Scientist: The target is an HTH LytTR-type domain-containing protein from Runella: MTAFSSNSASHTLTILRGTVHLPITDIVRLEGSGNYTHFVLADGRKILTSKSIGFYESLLPDTFVRVNKQHLLNHHYIRAFDRYYVEMTDGFLAQVSRRKRTMVKVAVLS

The starting nanobody, numbered sequentially along its chain, is: QVQLQESGGGLVQAGGSLRLSCAASGSTFIFPVMGWYRQAPGKEREFVAGILLLGYAAYADSVKGRFTISRDNAKNTVYLQMNSLKPEDTAVYYCAVRPAGGYSATLDGFGGDAYWGQGTQVTVSS

Folding the sequences together gives this model.
Amino acid sequence: MTAFSSNSASHTLTILRGTVHLPITDIVRLEGSGNYTHFVLADGRKILTSKSIGFYESLLPDTFVRVNKQHLLNHHYIRAFDRYYVEMTDGFLAQVSRRKRTMVKVAVLS
Amino acid sequence: QVQLQESGGGLVQAGGSLRLSCAASGSTFIFPVMGWYRQAPGKEREFVAGILLLGYAAYADSVKGRFTISRDNAKNTVYLQMNSLKPEDTAVYYCAVRPAGGYSATLDGFGGDAYWGQGTQVTVSS
Repeated sequence: MTAFSSNSASHTLTILRGTVHLPITDIVRLEGSGNYTHFVLADGRKILTSKSIGFYESLLPDTFVRVNKQHLLNHHYIRAFDRYYVEMTDGFLAQVSRRKRTMVKVAVLS
Repeated sequence: QVQLQESGGGLVQAGGSLRLSCAASGSTFIFPVMGWYRQAPGKEREFVAGILLLGYAAYADSVKGRFTISRDNAKNTVYLQMNSLKPEDTAVYYCAVRPAGGYSATLDGFGGDAYWGQGTQVTVSS
């Protein structure tokens, strides 16, 4: 596992044992399934990794908002939201779990 | 039991307009995904337009710029405004809604878990 880039303006996440470097701005959301995570990118690609969504949540900046067990959303790609739902610019709707509702409102409005 | 009541179909001349409505009853939940499909004689049912709970809408290429989908969540109702109608738009139009499934929804995936209306005929004459 490689660390974040030291360049704050172009912060990147390195995945797949160092073979893929993702600018944070390219990541729309993460979708978790057990011990696996899909990275959904702005160009429409999906990249599967063998680490849990919680692992990446700890590495990514606070602009990524956890809305439920399966979804970590990049604030910059949120189109609309209310107390119960967040809608992404790529036509994806996520339900906000009861436990996350207050945290999501604060993170999105900050 | 979810029931879908479609209305607004009929016969119209080319270049005309129609507005379809579909009200969902038998459920107190607002459906996260609503949409319209159509089926012309001898053809497979095809996607026309879909809308997500918070307003994201998508359209088949053949109707972009002419059709507008909207929804009224208080009435649990989806609408399709059809302008500049062409004879090629002649079909039975079906309303579809998708129940909640897990923590997410997208406009694709109107499959076996969707509820479908009975259809309303739209006929566009030249």

Colleague: All structures and outcomes here are computed, not measured, and each effect comes from comparing predicted interfaces.

Scientist: The nanobody's Leu54, in CDR2, rests against the target's Ala80, Phe81, Tyr85, Glu87 and Leu93, with backbone hydrogen bonds to Arg79 and Glu87. How does L54K compare with the starting design, our baseline?

Colleague: Its predicted affinity falls far short, and the complex has no reliable placement. That patch is largely hydrophobic, so burying a charged lysine there is probably costly.

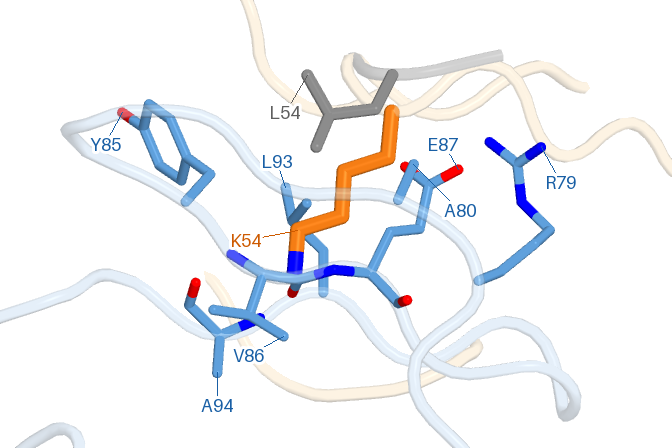
L54K laid onto the baseline pose near target Ala80, Tyr85, Glu87 and Leu93, with the old side chain gray, the new one orange and target residues blue. Throughout, dashed lines are the polar contacts of just the one model drawn; the discussion ignores those that don't recur across predictions.

Scientist: Is Y56R/S104M bad news for binding? Tyr56, in CDR2, lies against the target's Arg79, Glu87, Asp90 and Gly91 and has a backbone hydrogen bond to Glu87. Ser104, in CDR3, touches the target's Phe92.

Colleague: Yes, predicted binding suffers badly, with no dependable pose. Arginine might be a poor substitute for the ring, or methionine might crowd the interface, but this pair can't tell us which.

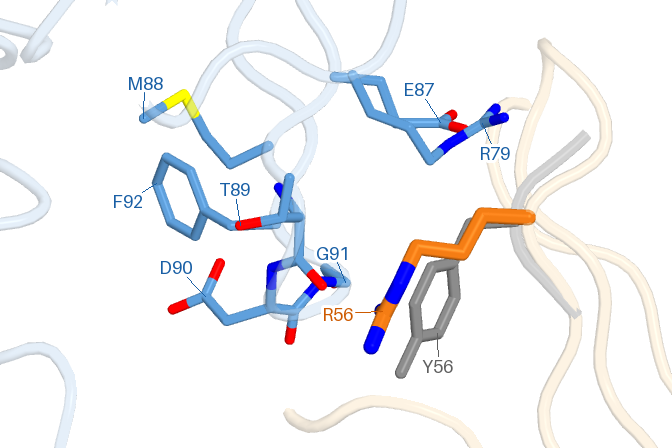
Y56R laid onto the baseline pose near target Arg79, Glu87, Asp90 and Gly91.

Scientist: Pro32, in CDR1, only grazes the target's Leu93. Would P32W be an upgrade?

Colleague: No, a large predicted downgrade, and no clear arrangement emerges. Tryptophan may be too bulky, or the loop may need proline's rigidity.

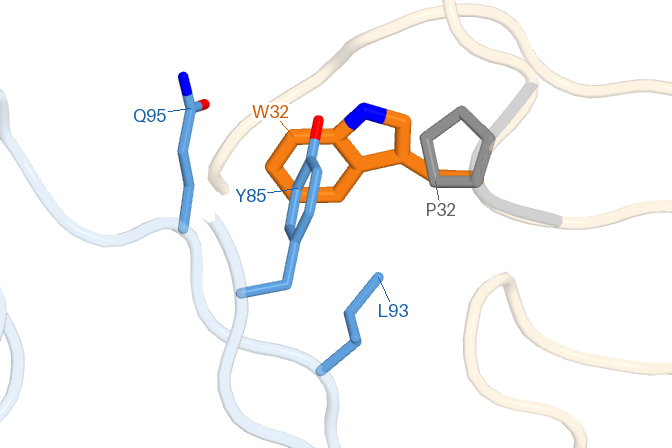
P32W laid onto the baseline pose near target Tyr85, Leu93 and Gln95.

Scientist: Tyr103, in CDR3, leans on the target's Asn68 and Gln70, and its backbone pairs with that of Gln95. How does Y103S compare?

Colleague: It falls well below the baseline in predicted affinity, with the pose uncertain. Serine keeps a hydroxyl but loses the ring that presumably supplies the packing.

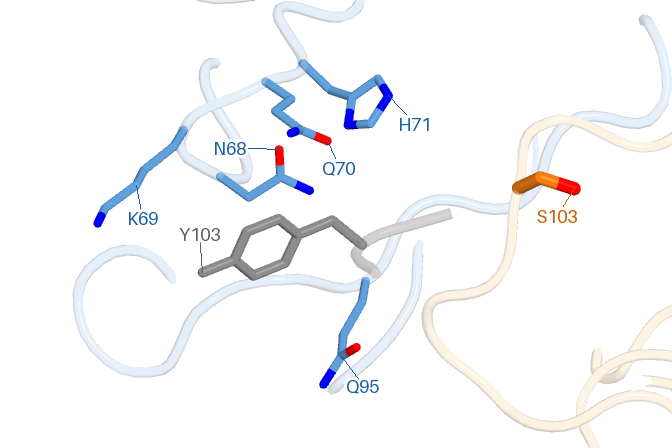
Y103S laid onto the baseline pose near target Asn68, Gln70 and Gln95.

Scientist: Is Y103M, replacing that same ring beside the target's Asn68 and Gln70, bad news?

Colleague: Yes, modelled binding drops sharply, without a trustworthy pose. Methionine is sizeable and hydrophobic, so the site may want a flat, rigid surface in particular.

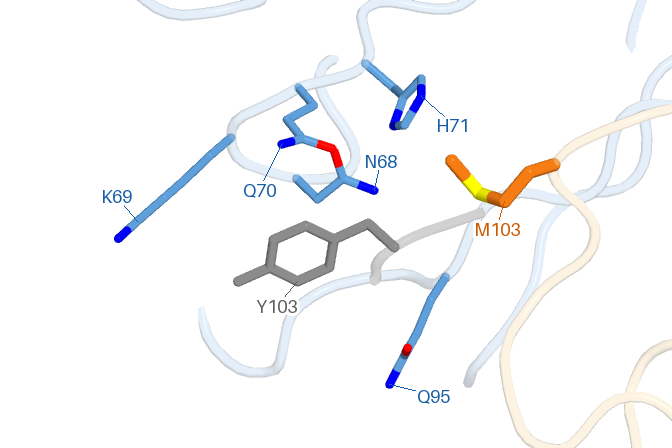
Y103M laid onto the baseline pose near target Asn68, Gln70 and Gln95.

Scientist: Suppose someone swaps in T106S/G109Y, both in CDR3. Thr106 sits against the target's Phe92, while Gly109 has no lasting target contact. An upgrade?

Colleague: No, a steep predicted downgrade that leaves the complex unsettled. Losing threonine's methyl could loosen the contact with Phe92, or replacing glycine could reshape the loop. Neither edit is isolated.

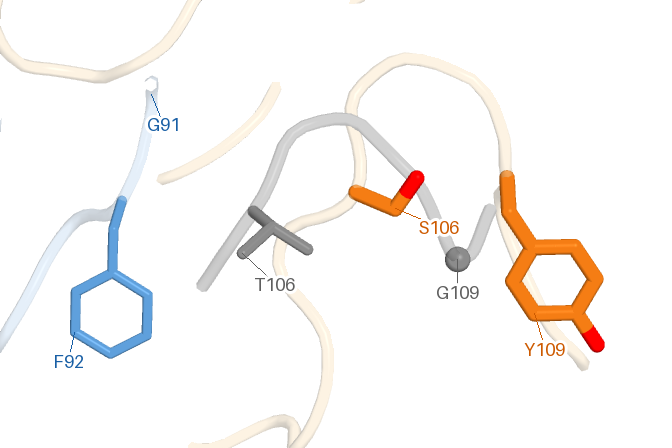
T106S/G109Y laid onto the baseline pose, with target Gly91 and Phe92.

Scientist: How does Y103G compare? It removes the whole side chain that meets the target's Asn68 and Gln70.

Colleague: It falls far short in computed affinity and finds no convincing pose. Glycine could in principle keep the backbone bond to the target's Gln95, so that bond alone seems insufficient.

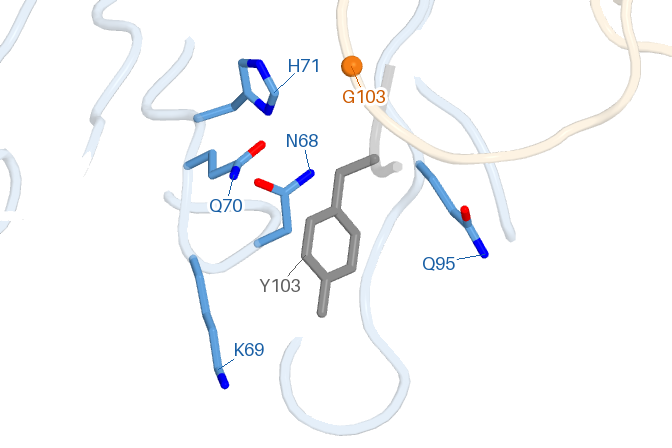
Y103G laid onto the baseline pose near target Asn68, Gln70 and Gln95.

Scientist: Next door, Gly102 just brushes the target's Gln95. Is G102A bad news?

Colleague: Yes, predicted binding suffers greatly, and the placement becomes unreliable. So light a contact doesn't explain that. CDR3 may need a backbone shape that glycine adopts most easily.

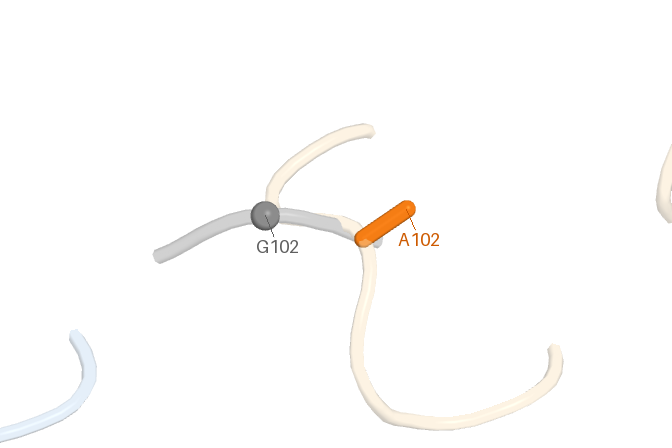
G102A laid onto the baseline pose, with no target residue close enough to draw.

Scientist: Gly55, in CDR2, makes a backbone hydrogen bond to the target's Glu87. Would G55N be an upgrade?

Colleague: No, a major predicted downgrade, with no firm pose. Asparagine often substitutes for glycine in turns, but here there may be no room for a side chain.

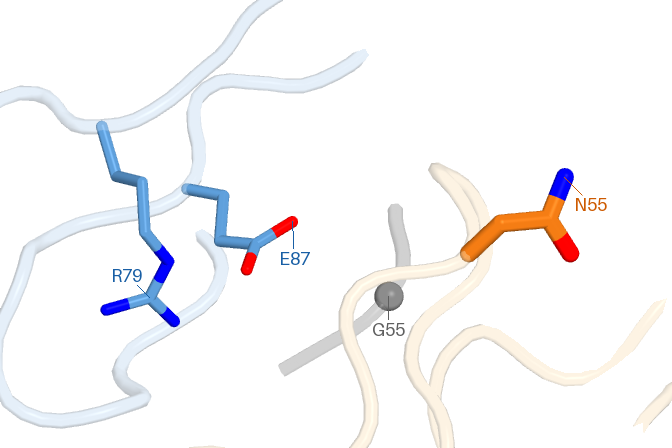
G55N with target Arg79 and Glu87.

Scientist: Back at Leu54, which covers the target's Ala80, Phe81, Tyr85, Glu87 and Leu93, how does L54F compare?

Colleague: It far outperforms the baseline in predicted affinity and takes its place. Phe54 keeps leucine's contacts and backbone bonds and also reaches the target's Asp82. The broader ring probably fills this hydrophobic patch better. In CDR3, Tyr103 gains a backbone hydrogen bond to the target's Asn68 and contact with Lys69, though Ala105 stops packing against Leu93.

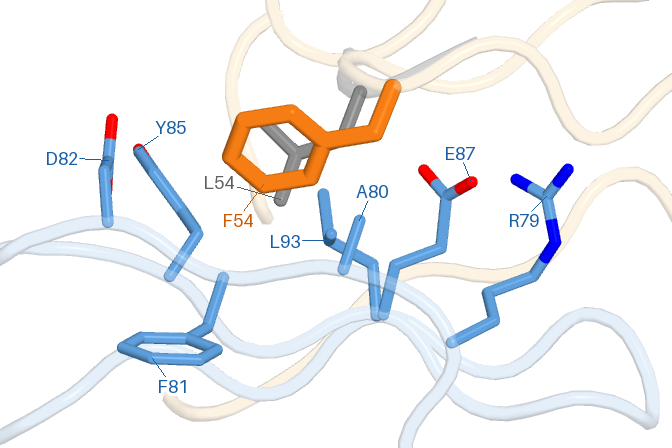
L54F with target Ala80, Phe81, Asp82, Tyr85 and Leu93.

Scientist: With Phe54 in place, is Y56T bad news? Tyr56 still spans the target's Arg79, Glu87, Asp90 and Gly91.

Colleague: Yes, modelled binding suffers heavily. Thr56 keeps the backbone bond and adds hydrogen bonds to the target's Arg79 and Glu87, while the binder's Ser104 picks up the target's His71. But the ring's packing is gone, and the new bonds apparently can't repay it.

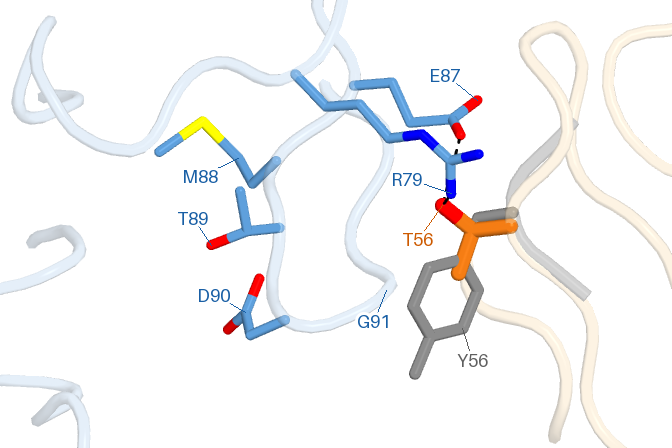
Y56T with target Arg79, Glu87, Asp90 and Gly91.

Scientist: Suppose someone swaps in S104G, removing the serine side chain next to the target's Phe92. An upgrade?

Colleague: Yes, a predicted upgrade, and the new baseline. Gly104 only skims the target's Phe92, Leu93, Ala94 and Gln95, while the binder's Leu52 gains contact with Leu93. Glycine may let CDR3 settle more comfortably along that strand.

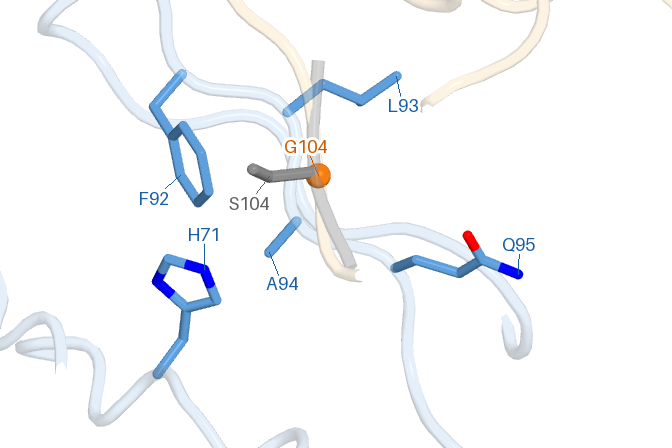
S104G with target Phe92, Leu93, Ala94 and Gln95.

Scientist: How does G101D/Y103F compare? Gly101, in CDR3, has no persistent target contact. Tyr103 lies against the target's Asn68, Lys69 and Gln70, with backbone bonds to Asn68 and Gln95.

Colleague: It outperforms the baseline in predicted affinity, so both edits carry forward. Phe103 retains all those contacts, suggesting the hydroxyl is dispensable. Asp101 just grazes the target's Gln95, and Gly102 gains a backbone hydrogen bond to it. The loop may sit better, but neither edit can take the credit alone.

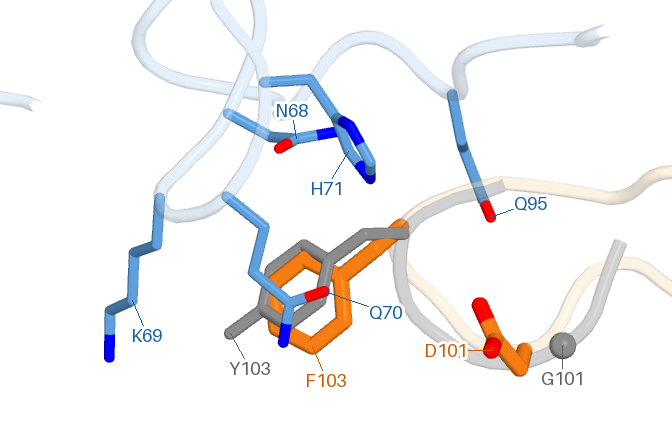
G101D/Y103F with target Asn68, Lys69, Gln70 and Gln95.

Scientist: Is P32A/F54L bad news? Pro32 now rests on the target's Tyr85, and Phe54 fills the patch that includes Phe81 and Asp82.

Colleague: Yes, predicted binding suffers. Ala32 leaves Tyr85 and only brushes the target's Leu93, and Leu54 doesn't reach Asp82. The binder's Leu53 loses a backbone bond to the target's Glu87, although Leu52 gains contact with Phe92. Smaller side chains probably loosen the fit, but their shares are unclear.

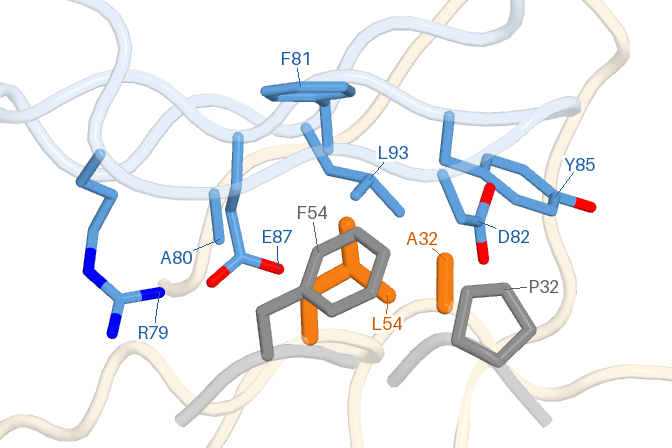
P32A/F54L with target Phe81, Asp82, Tyr85 and Leu93.

Scientist: Would F54L alone, replacing the ring beside the target's Phe81 and Asp82, be an upgrade?

Colleague: No, a predicted downgrade. Asp82 is out of reach again. Elsewhere Pro32 loses the target's Tyr85, and Leu53 and Gly102 lose their backbone bonds to its Glu87 and Gln95, respectively. The ring seems to help seat all three loops, and the previous loss need not be blamed on P32A.

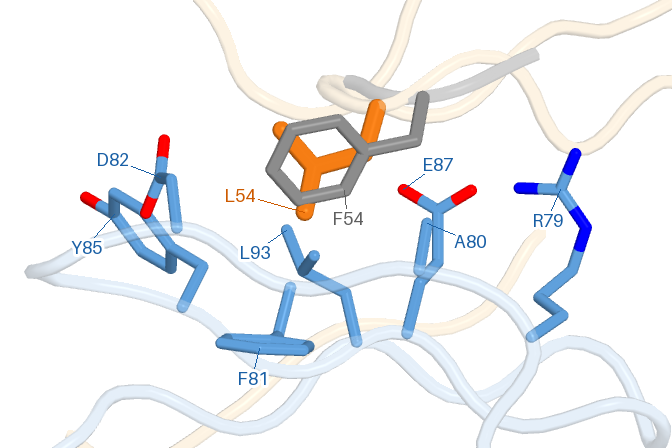
F54L with target Phe81, Asp82, Tyr85 and Glu87.

Scientist: Gly102 now has that backbone bond to the target's Gln95. How does G102L compare?

Colleague: It falls short in computed affinity. Leu102 loses the bond and barely meets Gln95, and Leu52 comes away from the target's Leu93. As with alanine, a side chain here probably disturbs the loop's shape.

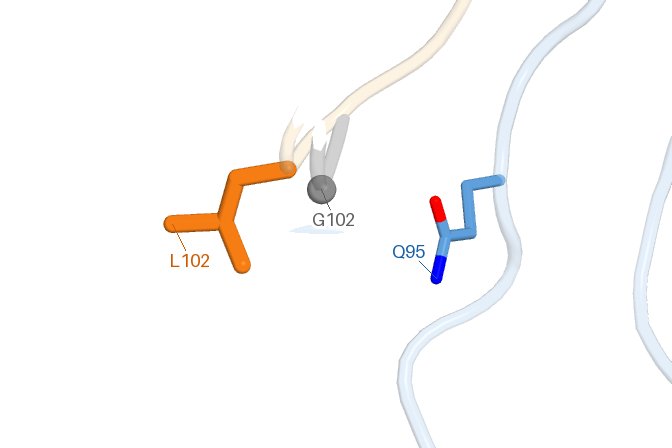
G102L with target Gln95.

Scientist: Ile30, in CDR1, makes no consistent contact with the target. Is I30V bad news?

Colleague: No, it's neutral news: predicted binding is about the same, and the baseline keeps isoleucine. Val30 also stays clear of the target, so the missing carbon likely matters little.

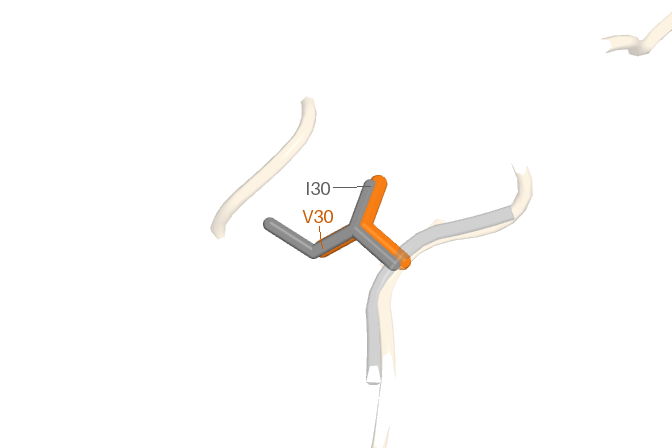
I30V, with no target residue close enough to draw.

Scientist: Suppose someone swaps in F54L/A57T. Phe54 covers the patch around the target's Phe81, while Ala57, also in CDR2, has no regular target contact. An upgrade?

Colleague: No, a modelled downgrade. Thr57 gains no steady contact, and Leu54 misses the target's Asp82. Pro32 loses the target's Tyr85, Leu52 its Leu93, and Leu53 the bond to its Glu87. This resembles F54L alone, so the missing ring is the likely cause.

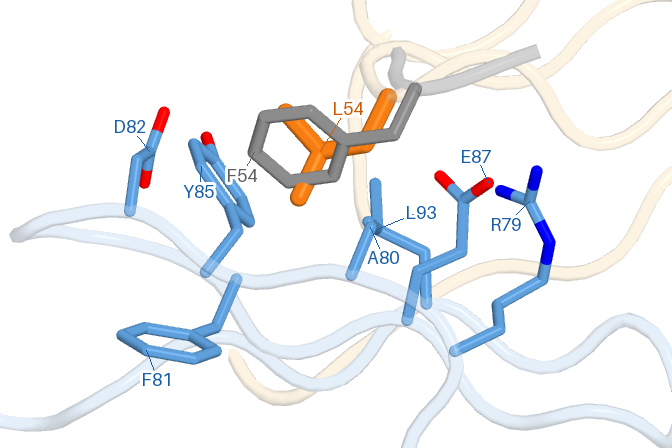
F54L with target Phe81, Asp82, Tyr85 and Leu93.

Scientist: How does Y56T compare now that CDR3 has changed? Tyr56 still lies across the target's Arg79, Glu87, Asp90 and Gly91.

Colleague: It falls far short in predicted affinity again. Thr56 hydrogen-bonds to Glu87 and keeps its backbone bond, but offers none of tyrosine's packing. Broad coverage seems to matter in both settings.

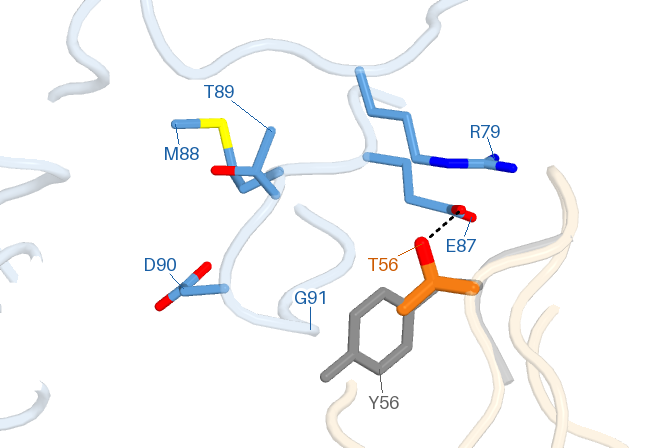
Y56T with target Arg79, Glu87, Asp90 and Gly91.

Scientist: Which design comes out best overall?

Colleague: The one carrying L54F/G101D/Y103F/S104G. Its modelled interface is confident, and it is predicted to bind far better than the start: QVQLQESGGGLVQAGGSLRLSCAASGSTFIFPVMGWYRQAPGKEREFVAGILLFGYAAYADSVKGRFTISRDNAKNTVYLQMNSLKPEDTAVYYCAVRPADGFGATLDGFGGDAYWGQGTQVTVSS

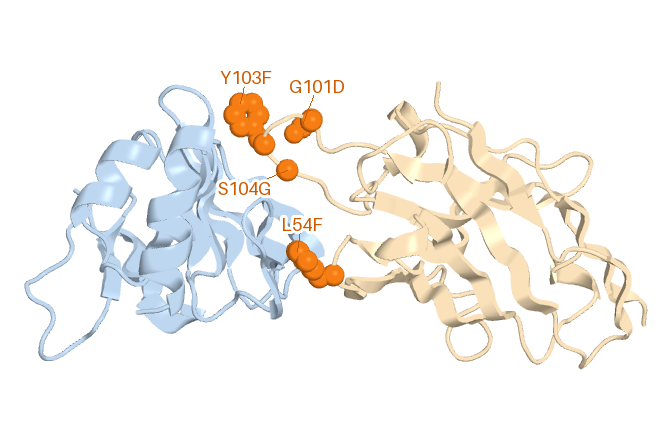
The whole final complex, with the target pale blue, the binder pale orange and side chains that differ from the start as orange spheres.

Scientist: So what does this target want from a binder?

Colleague: The predictions favor aromatic side chains at three binder positions. Phenylalanine at 54 suits the largely hydrophobic patch around the target's Ala80, Phe81, Tyr85 and Leu93, where leucine does less well and lysine far worse. Tyrosine at 56 covers the target's Arg79, Glu87, Asp90 and Gly91. Phenylalanine or tyrosine at 103 lies against its Asn68, Lys69 and Gln70.

They also favor a close backbone fit, with CDR2 hydrogen-bonding to the target's Arg79 and Glu87, and CDR3 to its Asn68, Leu93 and Gln95. Glycine is preferred at binder positions 55, 102 and 104. Pro32, Leu52, Leu53 and Thr106 supply supporting packing, while Asp101 appears only alongside Phe103, so its own value is unknown.

On these predictions, avoid charge at 54, a bulky residue at 32, side chains in place of those glycines, and trading an aromatic ring for a small polar group, even one that adds hydrogen bonds.